# Side-chain changes in an antibody against a KTSC domain-containing protein

The starting design was an antibody Fv set against a KTSC domain-containing protein from Bacteroidota. All structures and binding outcomes described here were computed, not measured.

Target sequence, possibly one domain of the protein: MGNLFENKTLEISAEGVKIVVSEYTVNDQQVFRLLFSDGRLPLVITRISALSSNLWTSIPQGRQKEAELFGKEISKHLKT

Starting design: VH: EVQLVESGAEVKKPGSSVKVSCKASGGTLSGYDITWVRQAPGQGLEWVGGFISILRIPNYAQKFQGRVTITADESTSTAYMELTSLTSEDTAVYYCARSDSYSSGPYDPWGQGTLVTVSS VL: DIQLTQSPSSLSASVGDRVTITCQASQDSYGELNWYQQKPGKAPNLLIYDDDKLQTGVPSRFRGSGSGTDFTFTISSLQPEDIATYYCQQFGPDSLTFGQGTRLEIK

Here is the predicted structure of the unmutated complex.
């Protein structure tokens, strides 16, 4: 899997919060680590391929709504 | 209905190791995360670590890093937790539990628990 | 890491009473909060997930509520079989965290 970000990290903004996104590959699974400017706990998410759409989930589980929200935003920057 | 069946109780000497198994009966571990939680006598629940199915890697509580190894064998639907360098403070019931990797489900079901007693 | 603090640590109540247990997180994790029941000598059993959703097969007298850092678990009419310890649980970035537990006894 190649590098999906031009500079190995991506900065995005959502609702006034800056988010620094780092990409990693673990056992051929692409994962993203999100660091938030507002002190929110770091989040790790991954994309799950499906027949009709890509789904996002947090690692560990338990932050699913954020995974879906920020996964959608990260998807805008992915180059397949 | 899926049940998680854990291996039997163990009595261990300090400095030794224990390996607890957790087998899915009436179902599978494929596509599920596994967690291990322990409970010392009269105490609350303490997370030990787990296995992240989609990444096929373990994750460990910092307290246990370096002493615990968690694995999963999908072909036998069995997960394992091995804890080394045992002390009396490791005396506890060790539970496994599973959760759906693809939908943020909570841990359900749980195994019946495995009592590990560490004594001279 | 997130710390979960339950109140009270223990309580006694009569059959039919309304029982309320609180769980306070040290910070908003933006994550789901779950409630488990553990009867003496048994494994924990899931009651409530995602703050307020009732697990299948769980009696409707059990309810969860709250958001952010303040969560509440309620038994609307206590039954004899509800003798147990109750735990809240939430995920942190690299961990899984339980409250210290609330032991419930019947008078």
């Amino acid at each position: 899997m190649g590098n999906l970000f031009e500079n190995k990290t991506l900065e995005i903004s959502a609702e006034g919060v800056k988010i620094v996104v780092s990409e990693y590959t673990v056992n051929d699974q692409q994962v993203f680590r999100l660091l938030f400017s507002d002190g929110r706990l770091p989040l790790v998410i991954t994309r799950i391929s499906a027949l009709s759409s890509n789904l996002w989930t947090s690692i560990p589980q338990g932050r699913q709504k954020e995974a879906e929200l920020f996964g959608k935003e990260i998807s805008k920057h992915l180059k397949t | 209905e899926v049940q998680l069946v854990e291996s039997g109780a163990e009595v261990k000497k300090p400095g030794s190791s224990v390996k607890v198994s957790c087998k899915a009966s009436g179902g599978t571990l494929s596509g599920y995360d596994i967690t291990w939680v322990r409970q010392a006598p009269g105490q609350g629940l303490e997370w030990v670590g787990g296995f992240i199915s989609i990444l096929r890697i373990p994750n460990y509580a910092q307290k246990f890093q370096g002493r615990v190894t968690i694995t999963a064998d999908e072909s036998t639907s069995t997960a394992y937790m091995e804890l080394t360098s045992l002390t009396s403070e490791d005396t506890a019931v060790y539970y496994c539990a599973r959760s759906d990797s693809y939908s943020s489900g909570p841990y359900d079901p749980w195994g019946q628990g495995t009592l590990v007693t560490v004594s001279s | 890491d997130i710390q979960l603090t339950q109140s009270p640590s223990s309580l006694s109540a009569s059959v039919g009473d309304r029982v309320t247990i609180t769980c306070q997180a040290s910070q908003d994790s933006y994550g789901e909060l779950n409630w488990y029941q553990q009867k003496p000598g048994k494994a924990p059993n899931l009651l409530i997930y995602d703050d307020d959703k009732l697990q299948t097969g769980v009696p409707s007298r059990f309810r969860g509520s709250g958001s952010g850092t303040d969560f509440t678990f309620t038994i609307s009419s206590l039954q004899p079989e509800d003798i147990a310890t109750y735990y809240c649980q939430q995920f942190g970035p690299d961990s899984l965290t339980f409250g210290q537990g609330t032991r419930l006894e019947i008078k």

Residues are numbered sequentially along each chain, not by an antibody scheme. Binder residues are marked VH or VL.

At the outset, CDR-H2 laid VH I52, I54 and L55 across a largely nonpolar target patch that included V26, I48 and I59. CDR-H3 hydrogen-bonded to target Q61. VL covered the region around target L41 and the stretch from Q61 to E66, where a loop runs into a helix.

Trial 1. VL Y30I replaced a CDR-L1 tyrosine that rested against target R40 and E66. The variant was less likely to bind, by the model, and was dropped. Isoleucine reached the same two residues, and new hydrogen bonds appeared elsewhere. A broad ring with a hydroxyl probably suits these charged neighbors better than a short hydrocarbon does.

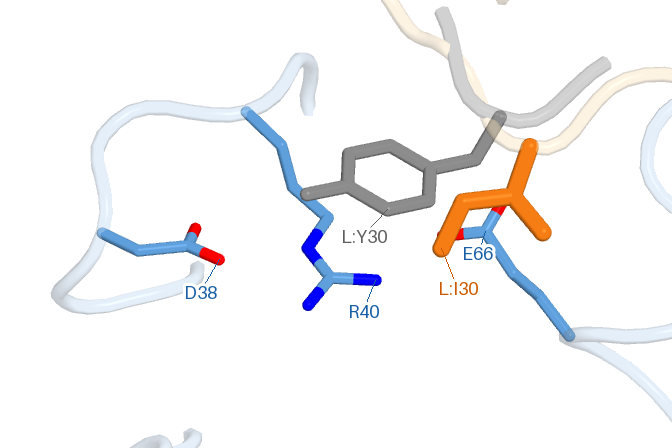
VL Y30I near target D38, R40 and E66, with the old side chain gray, the new one orange and target residues blue. Dashes in these pictures mark polar contacts in a single prediction; only those that persist from model to model count as bonds in the text.

Trial 2. VH R56K exchanged one positive side chain for another in CDR-H2, where arginine only grazed target N27. The predicted chance of binding stayed about level, and arginine remained. Lysine was just as peripheral, suggesting that the interface relied little on either.

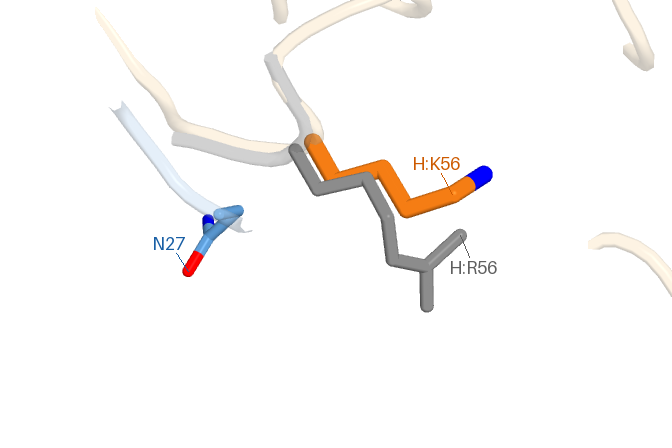
VH R56K beside target N27.

Trial 3. VH L55I altered a CDR-H2 leucine that lay against target V26, Q29 and I59 and hydrogen-bonded to N27 through its backbone. By the model, binding was about as likely as before, so leucine stayed. Isoleucine preserved all these contacts, as might be expected of another branched hydrocarbon of the same size.

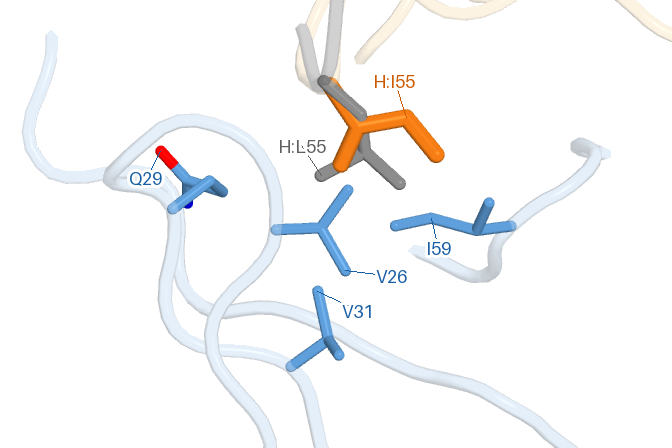
VH L55I among target V26, Q29, V31 and I59.

Trial 4. VL Q27V shortened a CDR-L1 side chain that leaned on target L41. The model saw no real difference, and the change was not kept. Valine hardly reached L41, so that contact seems to have mattered little.

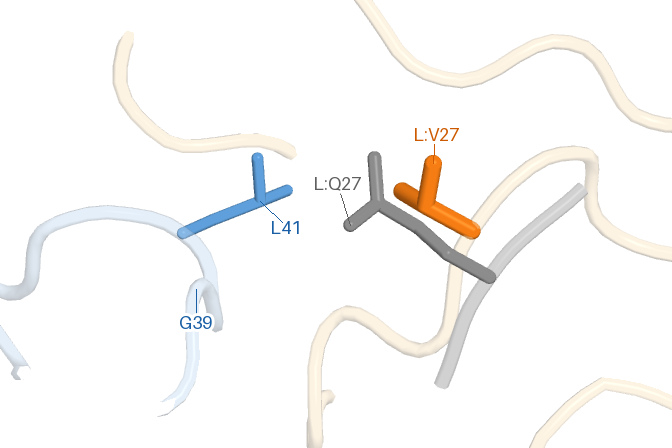
VL Q27V near target G39 and L41.

Trial 5. VH P106F put phenylalanine in place of a CDR-H3 proline that just brushed target Q61. This design was more likely to bind, by the model, and became the running best. The contacts do not explain why. Phenylalanine made no consistent contact with the target, while VH S104 lost its packing on target Q64 and VH G105 its backbone hydrogen bond to Q61. Removing proline may have let the loop settle differently.

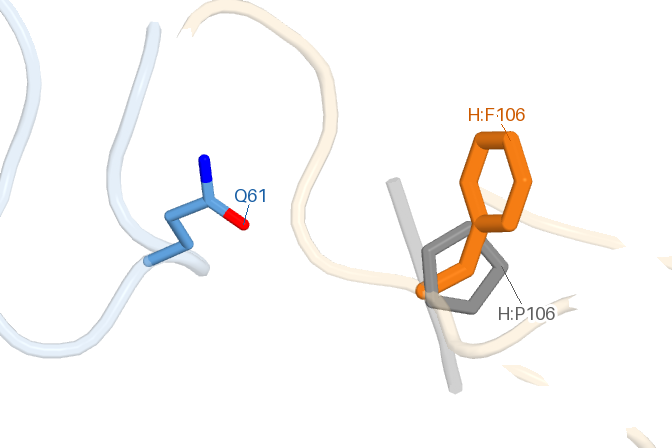
VH P106F with target Q61.

Trial 6. VL S29K/G92Y changed a CDR-L1 serine with a backbone hydrogen bond to target R63, and a CDR-L3 glycine at the fringe of target P60. The model rated the pair far less likely to bind, and it was discarded. Lysine lay against target L41 without the R63 bond, and tyrosine added no real contact. VL I2 and Q27 also came off L41. The larger side chains may have crowded this area, though neither can be blamed alone.

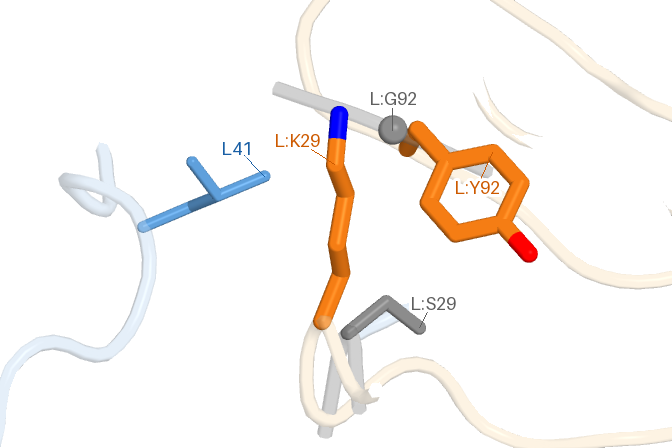
VL S29K/G92Y, with target L41 drawn.

Trial 7. VH I54F/L55T changed adjacent CDR-H2 residues. Isoleucine sat against target Q29, T46 and I48, while leucine now touched V31 as well as its earlier partners. Binding became far less likely in the prediction, and the running best stood. No reliable pose emerged from which to read contacts. Enlarging one side chain while making the other smaller and more polar plausibly spoiled the fit.

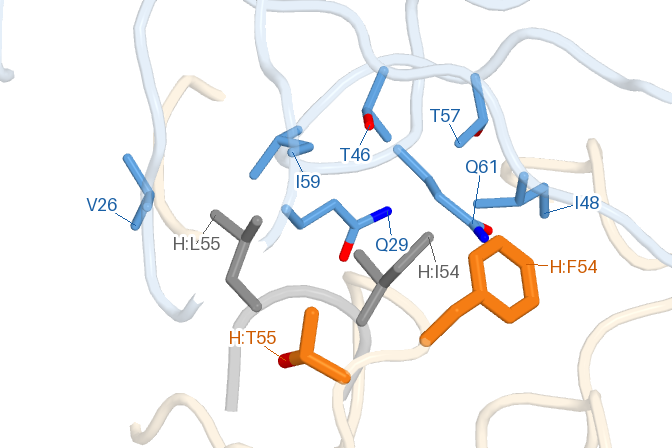
VH I54F/L55T with target V26, Q29, T46, I48, T57, I59 and Q61.

Trial 8. VH I54N placed an amide at that same site against target Q29, T46 and I48. By the model, it was less likely to bind, so isoleucine was retained. Asparagine only skimmed the surrounding residues, and VH Y102 lost its hold on target I48. The site appears to favor a nonpolar side chain that fits snugly.

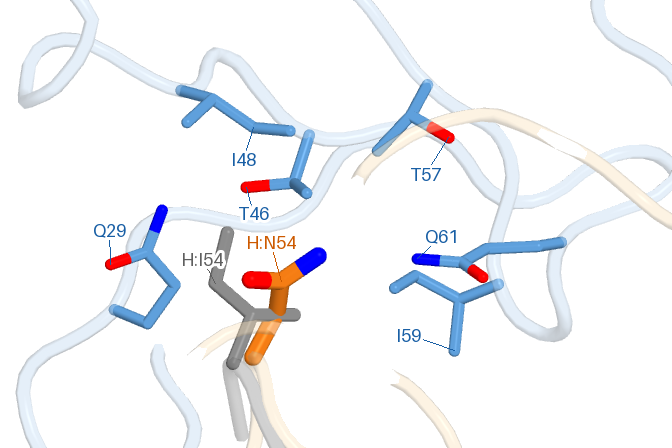
VH I54N among target Q29, T46, I48, T57, I59 and Q61.

Trial 9. VH I54L/R56I swapped the same isoleucine for its isomer and replaced the arginine at the edge of target N27. The modelled likelihood of binding fell sharply, and neither change was kept. The variant had no dependable pose. Isoleucine's particular branching may matter at VH 54, or VH 56 may need a long polar side chain, but the pair cannot separate these explanations.

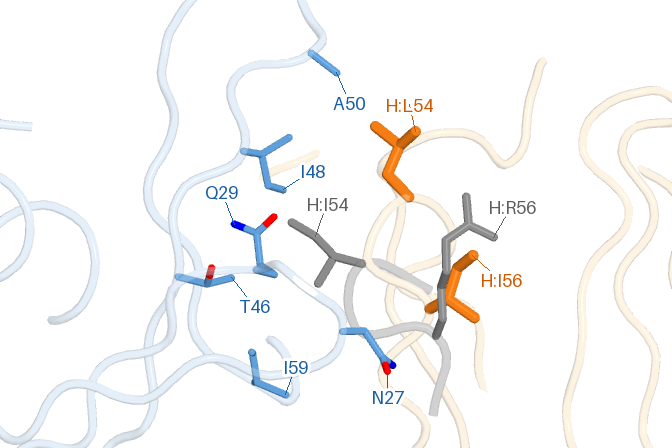
VH I54L/R56I with target N27, Q29, T46, I48, A50 and I59.

Trial 10. VH L55M introduced an unbranched side chain where leucine met target V26, Q29, V31 and I59. The model judged it far less likely to bind, and leucine stayed. Methionine lost only the Q29 contact, which seems little for so large a drop. Since isoleucine had been tolerated, a compact, branched shape may count for more here than hydrophobicity alone.

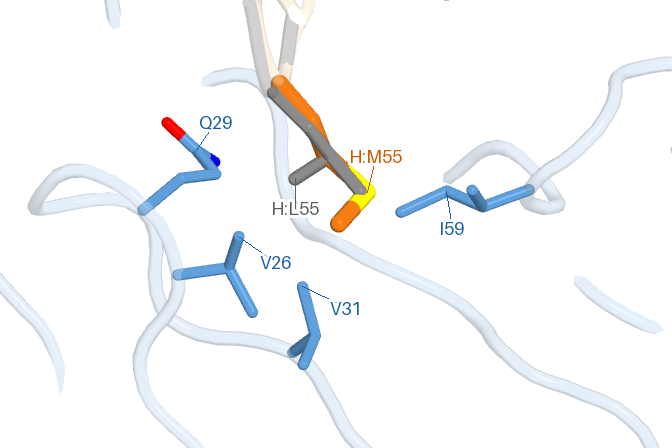
VH L55M among target V26, Q29, V31 and I59.

Trial 11. VH L55Q/S101V changed that leucine along with a CDR-H3 serine that made backbone hydrogen bonds to target T57 and Q61. The result was much less likely to bind, by the model, and was set aside. Its position on the target was uncertain. Polar, unbranched glutamine would probably suit the leucine's site poorly, but valine may also have contributed.

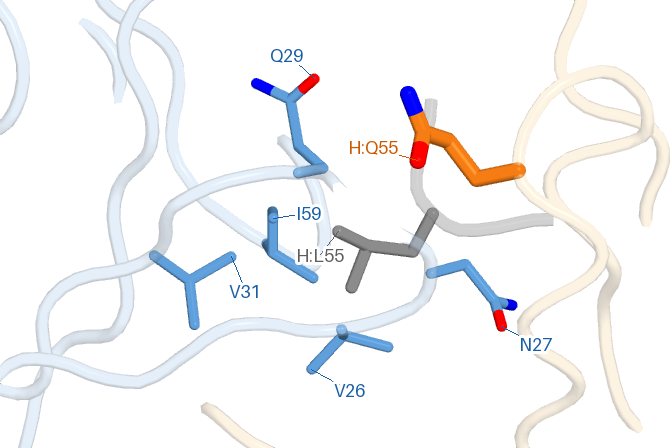
VH L55Q, with the variant laid onto the earlier design's pose, near target V26, N27, Q29, V31 and I59.

Trial 12. VH I52F/S101T enlarged a CDR-H2 isoleucine resting on target I59 and added a methyl group to the serine bonded to T57 and Q61. Predicted binding was less likely, leaving the running best in place. Phenylalanine touched both I59 and P60, while threonine kept only the Q61 bond. Extra bulk at either position may have shifted the loops.

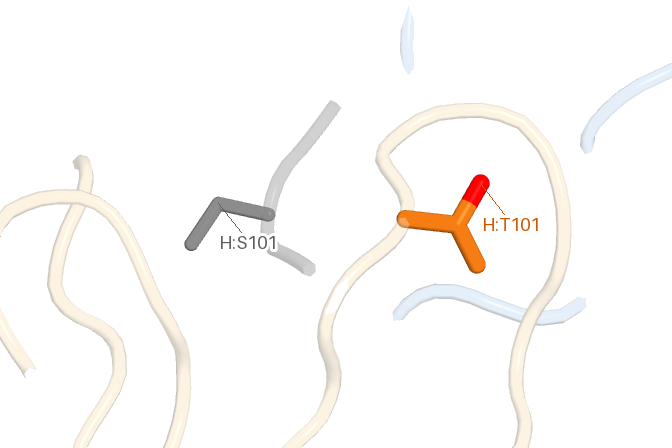
VH S101T, with the old binder laid onto the new pose and no target residue close enough to draw.

Trial 13. VL G31A added a methyl group to a CDR-L1 glycine in glancing contact with target G62 and R63. The model found this design more likely to bind, making it the running best. Alanine's own contact remained slight, but neighboring VL E32 shifted its packing from G62 to R63 and gained hydrogen bonds to the backbone of target Q64 and K65. Target K65 lost both a salt bridge with VL D50 and the nearby like charge of VL K53. Alanine may have steadied the loop, since similar E32 bonds had not been enough in trials 1 and 6.

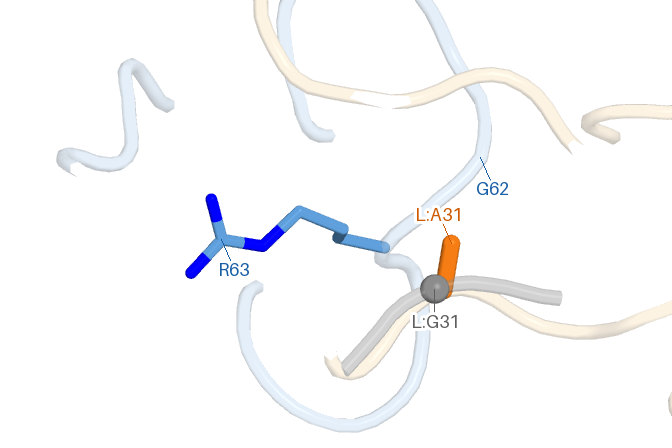
VL G31A beside target G62 and R63.

Trial 14. VH D33T/VL P93F replaced a CDR-H1 aspartate that scarcely met target Q61 and a CDR-L3 proline lying on target L41. Together they made binding more likely, by the model, and both entered the running best. Threonine hydrogen-bonded to Q61, and phenylalanine covered P42 as well as L41. Each is a plausible gain, one polar and one hydrophobic, but neither was tested alone.

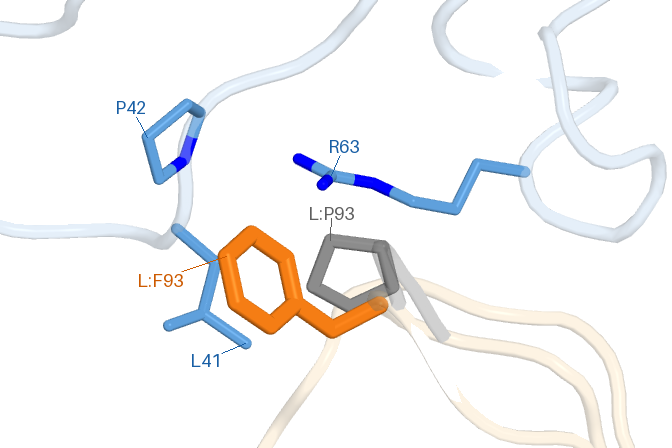
VL P93F with target L41, P42 and R63.

Trial 15. VL S29T modestly enlarged the serine with the backbone hydrogen bond to target R63. The modelled chance of binding was essentially unchanged, so serine stayed. Threonine kept the bond and also touched target L41, suggesting room for a methyl group but little benefit from it.

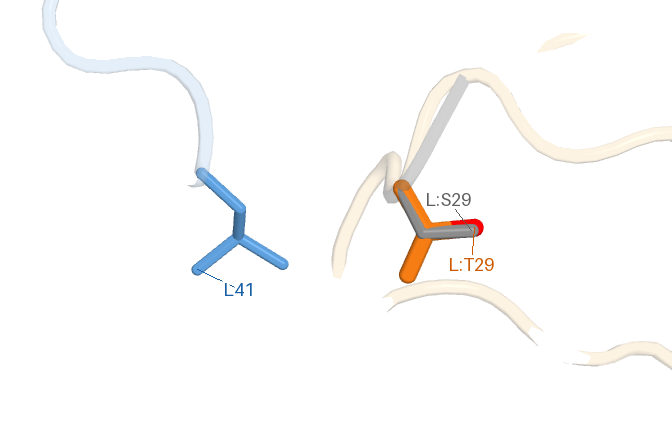
VL S29T beside target L41.

The best design overall came from trial 14 and carried VH D33T/P106F and VL G31A/P93F. By the model, it was far more likely to bind than the start, and its interface was confidently predicted.

Final design: VH: EVQLVESGAEVKKPGSSVKVSCKASGGTLSGYTITWVRQAPGQGLEWVGGFISILRIPNYAQKFQGRVTITADESTSTAYMELTSLTSEDTAVYYCARSDSYSSGFYDPWGQGTLVTVSS VL: DIQLTQSPSSLSASVGDRVTITCQASQDSYAELNWYQQKPGKAPNLLIYDDDKLQTGVPSRFRGSGSGTDFTFTISSLQPEDIATYYCQQFGFDSLTFGQGTRLEIK

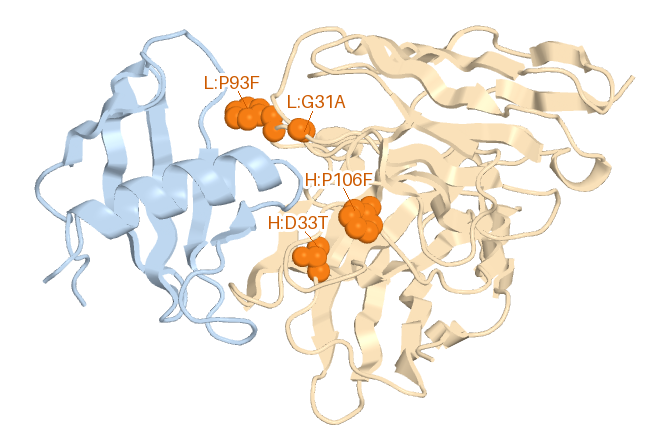
The final complex, with the target pale blue, the binder pale orange and side chains that differ from the start shown as orange spheres.

Against this target, the predictions favor branched nonpolar side chains on the patch around V26, I48 and I59: isoleucine at VH 54 and leucine or isoleucine at VH 55, supported by VH I52 and Y102. The best design also gave target Q61 a small hydrogen-bonding partner in VH T33 and covered target L41 and P42 with VL F93. Along the target's G62 to E66 stretch, the predictions favor serine or threonine at VL 29, tyrosine at VL 30 and alanine at VL 31, with VL E32 bonding to the backbone and VL D51 pairing with K65. They also prefer phenylalanine to proline at VH 106, apparently for indirect reasons. The clearest things to avoid are asparagine at VH 54, methionine at VH 55 and isoleucine at VL 30. Added bulk at VH 52, 54 and 101 or VL 29 and 92 also deserves caution, though that evidence came only from paired changes.